The target is an AraC-type arabinose-binding/dimerisation domain-containing protein.

Target sequence: MDNDLKIVRREQSARSRQHRGVLTQVIFECDALEVLRTEMDAGSAFDSLEFGDFSAVHFVIGGTPVFRTQHQSADLMPGDSIIFNDERPYTILNGAPSRSVILSILFKTFVTETRA

Starting nanobody, numbered sequentially along the chain: QVQLVESGGGLVQAGGSLRLSCAASGRTSSIAYMGWFRQAPGKEREFVAAISRYRGRTYYADSVKGRFTISRDNAKNTVYLQMNSLKPEDTAVYYCAAKRGAYFEVSTAEEYDYWGQGTQVTVSS

A model of the two together, with the target as the first chain:
């Protein structure tokens, strides 16, 4: 078995969840990580606790969501990313009238933040 | 391709304690959570406790909080359920389960990919 190109269509997600205007789909998974696509209706939010006890990196693909923690808030644009490997809770909120789309990587192994 | 083997079940008097173990083997690096469910005769399988592989966060059903403690040994791919202050209503077959998905709820049996054969726990009055 050689190298294989595998195309996974949006509609072919093996696992998905729809809750309070947030659609999350697992688009790839392996032993080390999961890749999620999250589509957020206007006014919706998701909480880091929905990822359980795992670090995540989030990339904004579309829309203008807001990242919030206890200590900071940041407006995001497509192309922005959040790198946060701490267990402390955060929320991503779509306060805009249009849909937001976020790609997330959840790490199933310990990830240490590198210093800038 | 994960196998789960439970041990530690048995008969115990009310107020007593038992410790269950679940050893995972095979492709265990894919596991995000391990946990315990139980099923009494004529009832649906119910969530008891779970623990994450990453940072060890624990989750408990309300009916067992304060009495049961889940713990893990990641080097041995083993989880333990310490059951204290046992009551007759704790009588059930206890199933170890392992969940690959990091994202979805830990208390929903349908989210678990691998299951052990079960171990009987009987609490007499």
């Amino acid at each position: 078995m050689d190298n294989d190109l595998k195309i996974v269509r949006r509609e072919q997600s093996a696992r998905s969840r729809q809750h309070r205007g947030v659609l999350t789909q697992v688009i790839f998974e392996c032993d080390a990580l999961e890749v999620l696509r999250t589509e957020m209706d206007a006014g919706s939010a998701f909480d880091s606790l929905e990822f359980g006890d795992f670090s995540a990196v989030h990339f904004v693909i579309g829309g203008t969501p807001v990242f919030r923690t206890q200590h900071q808030s940041a407006d995001l644009m497509p192309g922005d990313s959040i790198i946060f490997n701490d267990e402390r809770p955060y929320t991503i909120l779509n306060g805009a009238p249009s849909r937001s789309v976020i790609l997330s990587i959840l790490f199933k192994t310990f990830v240490t933040e590198t210093r800038a | 391709q994960v196998q789960l083997v439970e041990s530690g079940g048995g008969l115990v008097q009310a107020g007593g304690s038992l410790r269950l173990s679940c050893a995972a083997s095979g492709r265990t690096s894919s596991i995000a959570y391990m946990g315990w469910f139980r099923q009494a005769p004529g009832k649906e399988r119910e969530f008891v406790a779970a623990i994450s592989r990453y940072r060890g966060r624990t989750y408990y059903a309300d009916s067992v909080k304060g009495r049961f403690t889940i713990s893990r040994d990641n080097a041995k791919n083993t989880v333990y359920l310490q059951m204290n202050s046992l009551k007759p209503e704790d009588t059930a077959v206890y199933y170890c389960a392992a969940k690959r998905g990091a994202y979805f709820e830990v208390s929903t049996a349908e989210e678990y990919d691998y299951w052990g054969q079960g171990t009987q726990v009987t609490v007499s009055s």

No experiments stand behind these structures or binding outcomes; all are predictions.

## Mutant 1: S29T+Y54S

Binder S29 in CDR1 hydrogen-bonds to target D31, while Y54 in CDR2 lies against target F54, T109 and F110 and bonds to S55. The predicted interaction benefits greatly, and this mutant becomes the working design. T29 keeps its bond, the smaller S54 touches only target F54, and binder Y103 loses a bond to target E50. These contacts do not explain the gain, and neither mutation can take sole credit.

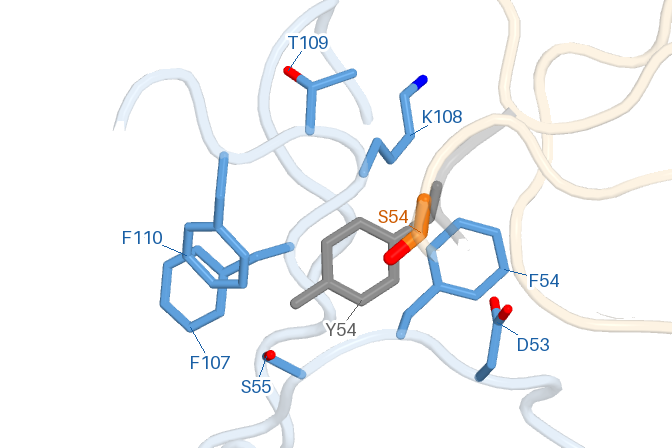
Y54S, with the old side chain gray, the new one orange and target residues, including F54, S55, T109 and F110, blue. Dashes in these pictures mark polar contacts in a single prediction; the description keeps to bonds found in a majority of the models.

## Mutant 2: S54I+F104Y

Binder S54 touches target F54, and F104 in CDR3 rests on target R15, S16, R17 and V26. Predicted target engagement falls relative to the working design, so the pair is dropped. I54 additionally reaches target K108, T109 and F110, while Y104 retains only R15. Binder R55 loses a bond to target D53, and binder R100 its salt bridge to target E29, which may outweigh the added packing.

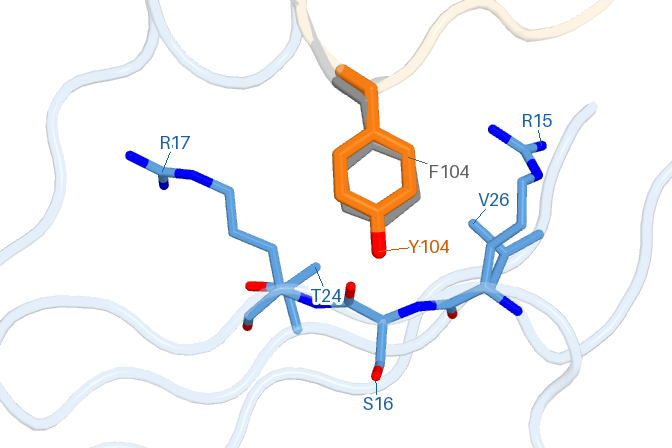
F104Y beside target R15, S16, R17 and V26.

## Mutant 3: S30G

Binder S30 in CDR1 hydrogen-bonds through its backbone to target K108. S30G is expected to strengthen the complex and joins the working design. The bond survives, and binder R100 gains a salt bridge to target D31, though it also approaches the like-charged target K108. Glycine's flexibility may let the neighboring loops settle more favorably.

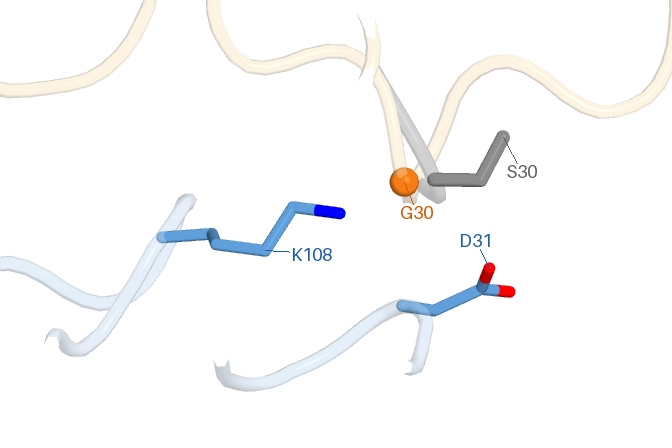
S30G beside target D31 and K108.

## Mutant 4: S54V+G56S

In the working design, S54 touches target F54 and now bonds to the backbone of target D53. The backbone of binder G56, also in CDR2, bonds to D53 too. With S54V+G56S, the binder is expected to bind less tightly, and neither is kept. V54 contacts target F54, K108, T109 and F110, while S56 only grazes D53. Losing both D53 bonds is a plausible cause.

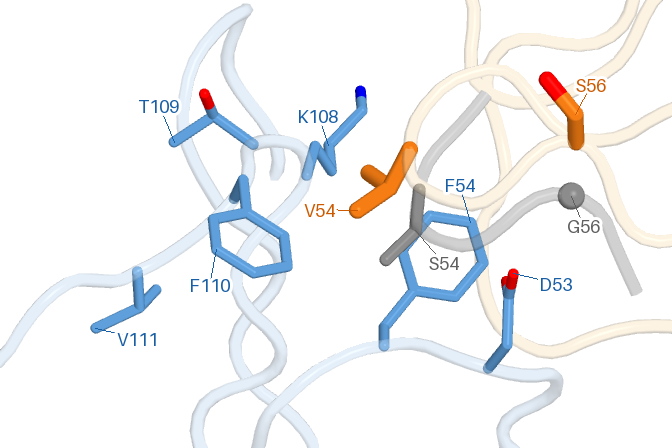
S54V+G56S near target D53, F54, K108, T109 and F110.

## Mutant 5: G30A

Binder G30 meets target K108 through a backbone hydrogen bond. The modelled interaction suffers with alanine, so glycine stays. A30 keeps the bond and touches target D31, but binder R100 loses its salt bridge to D31. Since serine also trails glycine, even a small side chain may disturb this arrangement.

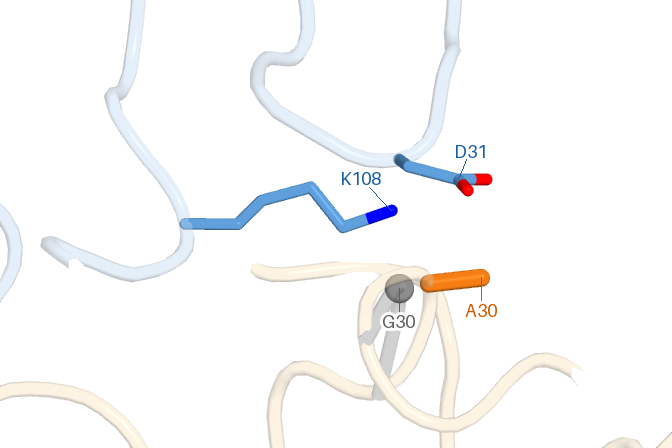
G30A beside target D31 and K108.

## Mutant 6: S54Y

The starting tyrosine replaces binder S54, which contacts target F54 and the D53 backbone. Predicted engagement is comparable to that of the working design, which keeps serine. Y54 gives up the backbone bond but lies against target D53, F54, S55 and K108 through F110, and bonds to S55. Binder R55 gains a salt bridge to target E87. These exchanges may balance out, and the tie cautions against crediting Y54S alone for mutant 1.

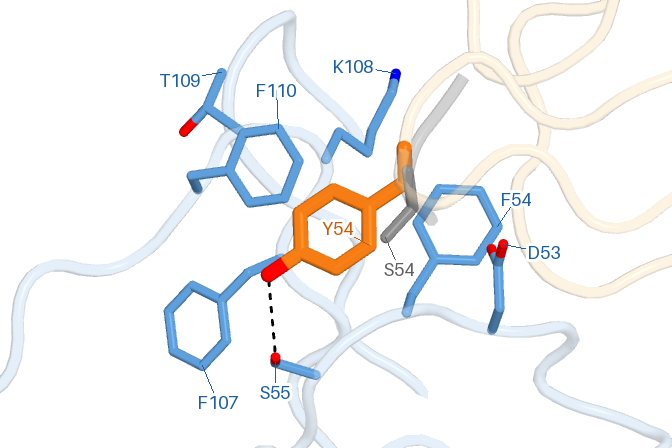
S54Y among target D53, F54, S55 and F107 through F110.

## Mutant 7: G56I

Binder G56 bonds to target D53 through its backbone. G56I is expected to weaken the complex severely and is discarded. I56 preserves that bond, but neighboring R55 loses bonds to target N85 and the D53 backbone, and binder R100 loses packing against target E29. A bulky, branched residue probably distorts a turn suited to glycine.

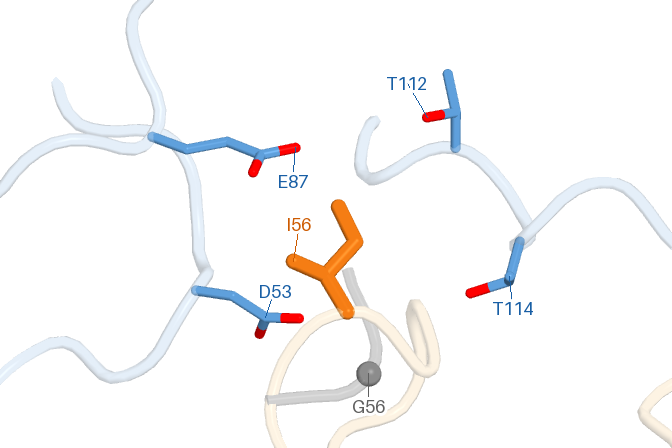
G56I near target D53, E87, T112 and T114.

## Mutant 8: R57Y+G101P

Binder R57 in CDR2 bonds to target D53 and the E87 backbone, while G101 in CDR3 only brushes target R15 and E34. With both mutations, binding is expected to be weaker, so the working design stands. Y57 touches D53 without either bond, and P101 rests on target R15. Binder D113 gains a salt bridge to R15, but binder R55 loses its bond to target N85. Either the lost bonds or proline's rigidity could be responsible.

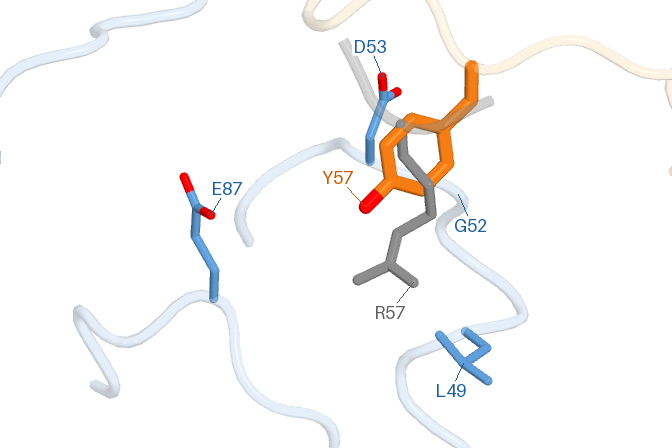
R57Y beside target L49, G52, D53 and E87.

## Mutant 9: R55K

Binder R55 in CDR2 bonds to target D53, S55 and N85 and lies against D86 and E87. The predicted interaction is essentially unaffected, and arginine is retained. Lysine keeps the D53 bonds and E87 contact but loses the rest. Those remaining contacts, with a positive charge beside this acidic patch, may be enough.

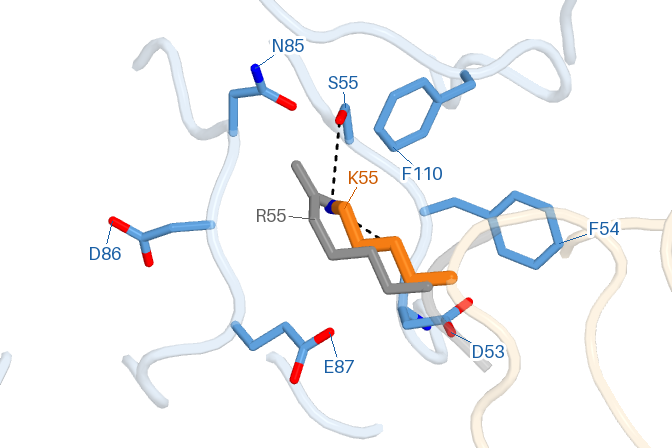
R55K among target D53, S55, N85, D86 and E87.

## Mutant 10: Y33G+S54K

Binder Y33 in CDR1 and S54 both touch target F54, and S54 also bonds to the target D53 backbone. Computed engagement drops far below that of the working design, and the pair is rejected. The binder cannot be placed reliably, so its new contacts are unknown. Removing an aromatic partner of F54 could be costly, as could introducing lysine near target K108.

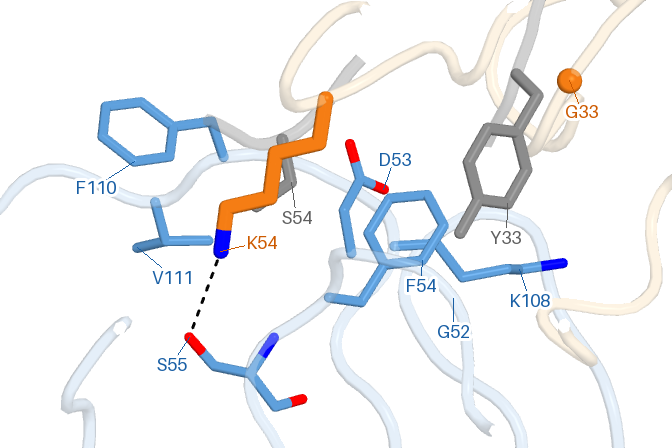
Y33G+S54K with target D53, F54, S55 and K108.

## Mutant 11: F104Y

In the current working design, F104 makes only glancing contact with target R17. F104Y alone is expected to strengthen the complex and is carried forward. Y104 settles against target R17, L49 and E50, binder Y103 gains contact with target V26, and binder R57 bonds to the target G52 backbone. A more polar ring may suit this partly charged surface. Mutant 2's setback may therefore reflect S54I or the earlier background.

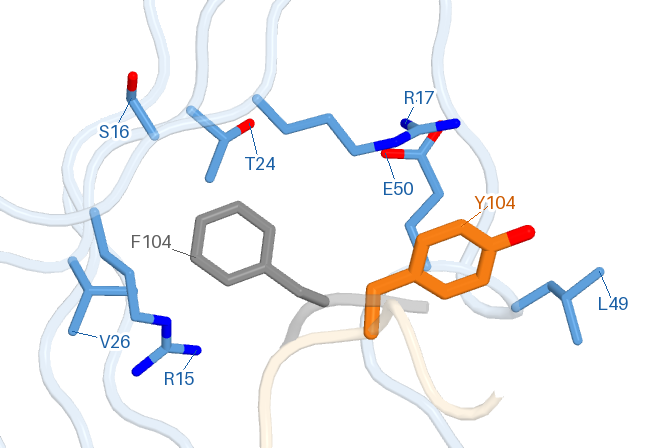
F104Y among target R15, R17, V26, L49 and E50.

## Mutant 12: A32T

Binder A32 in CDR1 sits against target F54. With A32T, the binder is expected to bind far less tightly, so alanine remains. T32 adds contact with target K108, but binder R57 loses its bond to target G52, and binder Y103 loses its target V26 contact and E50 bond. The branched side chain may be too large here, shifting the other loops.

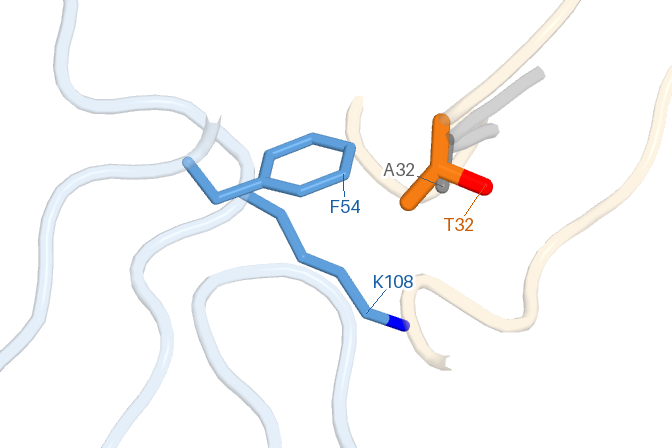
A32T beside target F54 and K108.

## Mutant 13: S54I

Binder S54 lies against target D53 and F54 and bonds to the D53 backbone. The predicted interaction suffers with isoleucine, which is not adopted. I54 contacts target K108 and T109 instead, while binder G56 and R57 lose bonds to target D53 and G52, respectively. The new packing seems a poor trade for CDR2's hold on that loop.

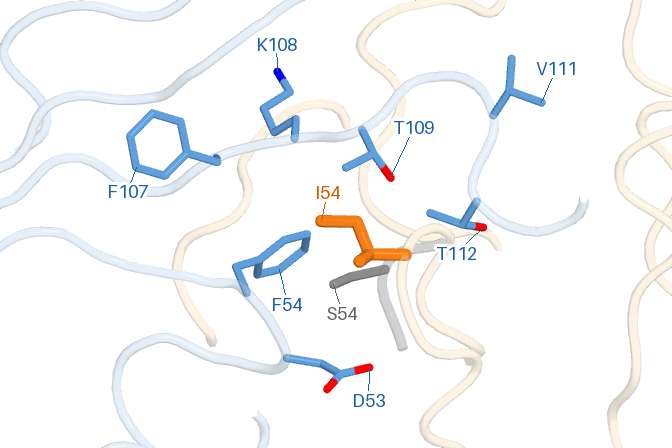
S54I near target D53, F54, K108 and T109.

## Mutant 14: R57N

Binder R57 bonds to the target G52 backbone and, through its own backbone, to target D53. Modelled engagement is reduced relative to the working design, so arginine stays. N57 keeps the D53 contacts but loses the G52 bond, and binder Y104 parts from target L49. Asparagine is probably too short to match arginine's reach.

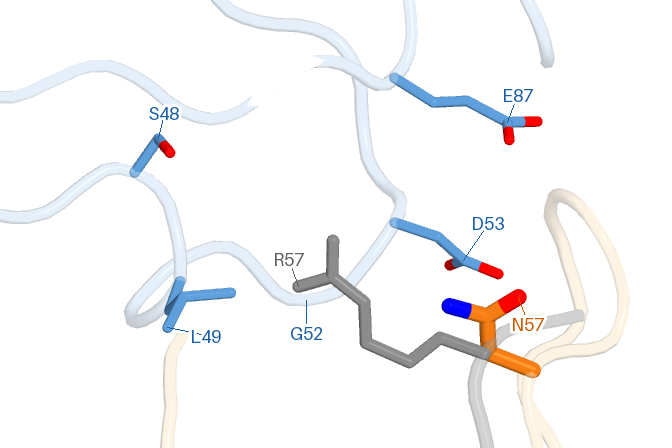
R57N beside target L49, G52, D53 and E87.

## Mutant 15: S54R

Arginine replaces binder S54, which contacts target D53 and F54. S54R is expected to weaken the complex greatly and is set aside. R54 touches target F54, S55, T109 and F110 and bonds to S55, but leaves D53. Despite new salt bridges elsewhere, binder R55 and R57 lose bonds to target N85 and G52, respectively. Tyrosine's earlier tolerance argues against size alone; losing D53 or placing positive charge near target K108 may matter more.

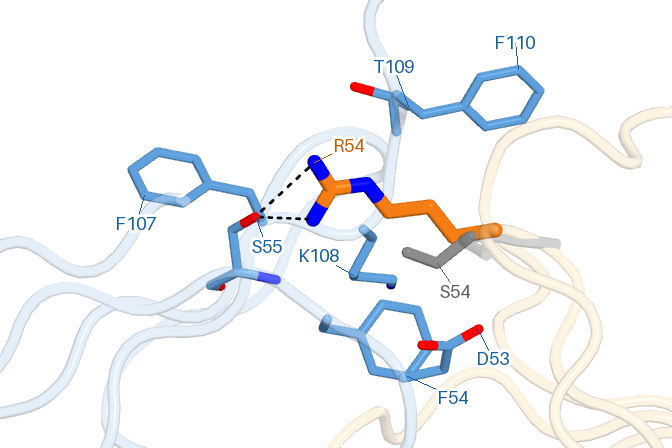
S54R among target D53, F54, S55, K108 and F110.

## The final design

The best design carries S29T+S30G+Y54S+F104Y. It is predicted to bind far better than the starting nanobody, with moderate confidence in the modelled interface.

Final sequence: QVQLVESGGGLVQAGGSLRLSCAASGRTTGIAYMGWFRQAPGKEREFVAAISRSRGRTYYADSVKGRFTISRDNAKNTVYLQMNSLKPEDTAVYYCAAKRGAYYEVSTAEEYDYWGQGTQVTVSS

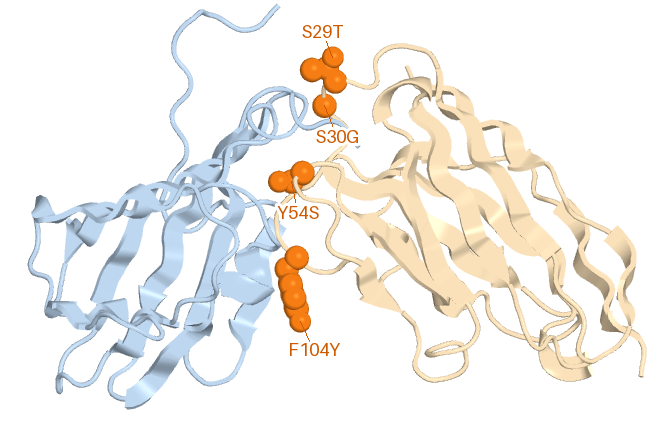
The final complex, with the target pale blue, the binder pale orange and side chains changed from the start as orange spheres.

The predictions favor a CDR2 that surrounds target D53 with hydrogen bonds from binder S52 and positions 54 through 57. That means serine at 54 (tyrosine is tolerated), arginine or lysine at 55, glycine at 56 and arginine at 57. In CDR1, they favor glycine at 30 and a small alanine at 32, which joins binder Y33 against target F54.

In CDR3, tyrosine is preferred at 104, facing target R17, L49 and E50. Binder R100 pairs with target E29 and D31, and binder Y103 covers a patch including target T24, V26, L36 and F51, though neither position is tested by mutation.

The predictions argue against isoleucine or arginine at 54, bulk at 56, threonine at 32, alanine at 30 and asparagine at 57. Valine or lysine at 54 and glycine at 33 are suspect, but appear only in pairs. Above all, avoid gaining packing near target K108 through F110 at the cost of the hold on D53.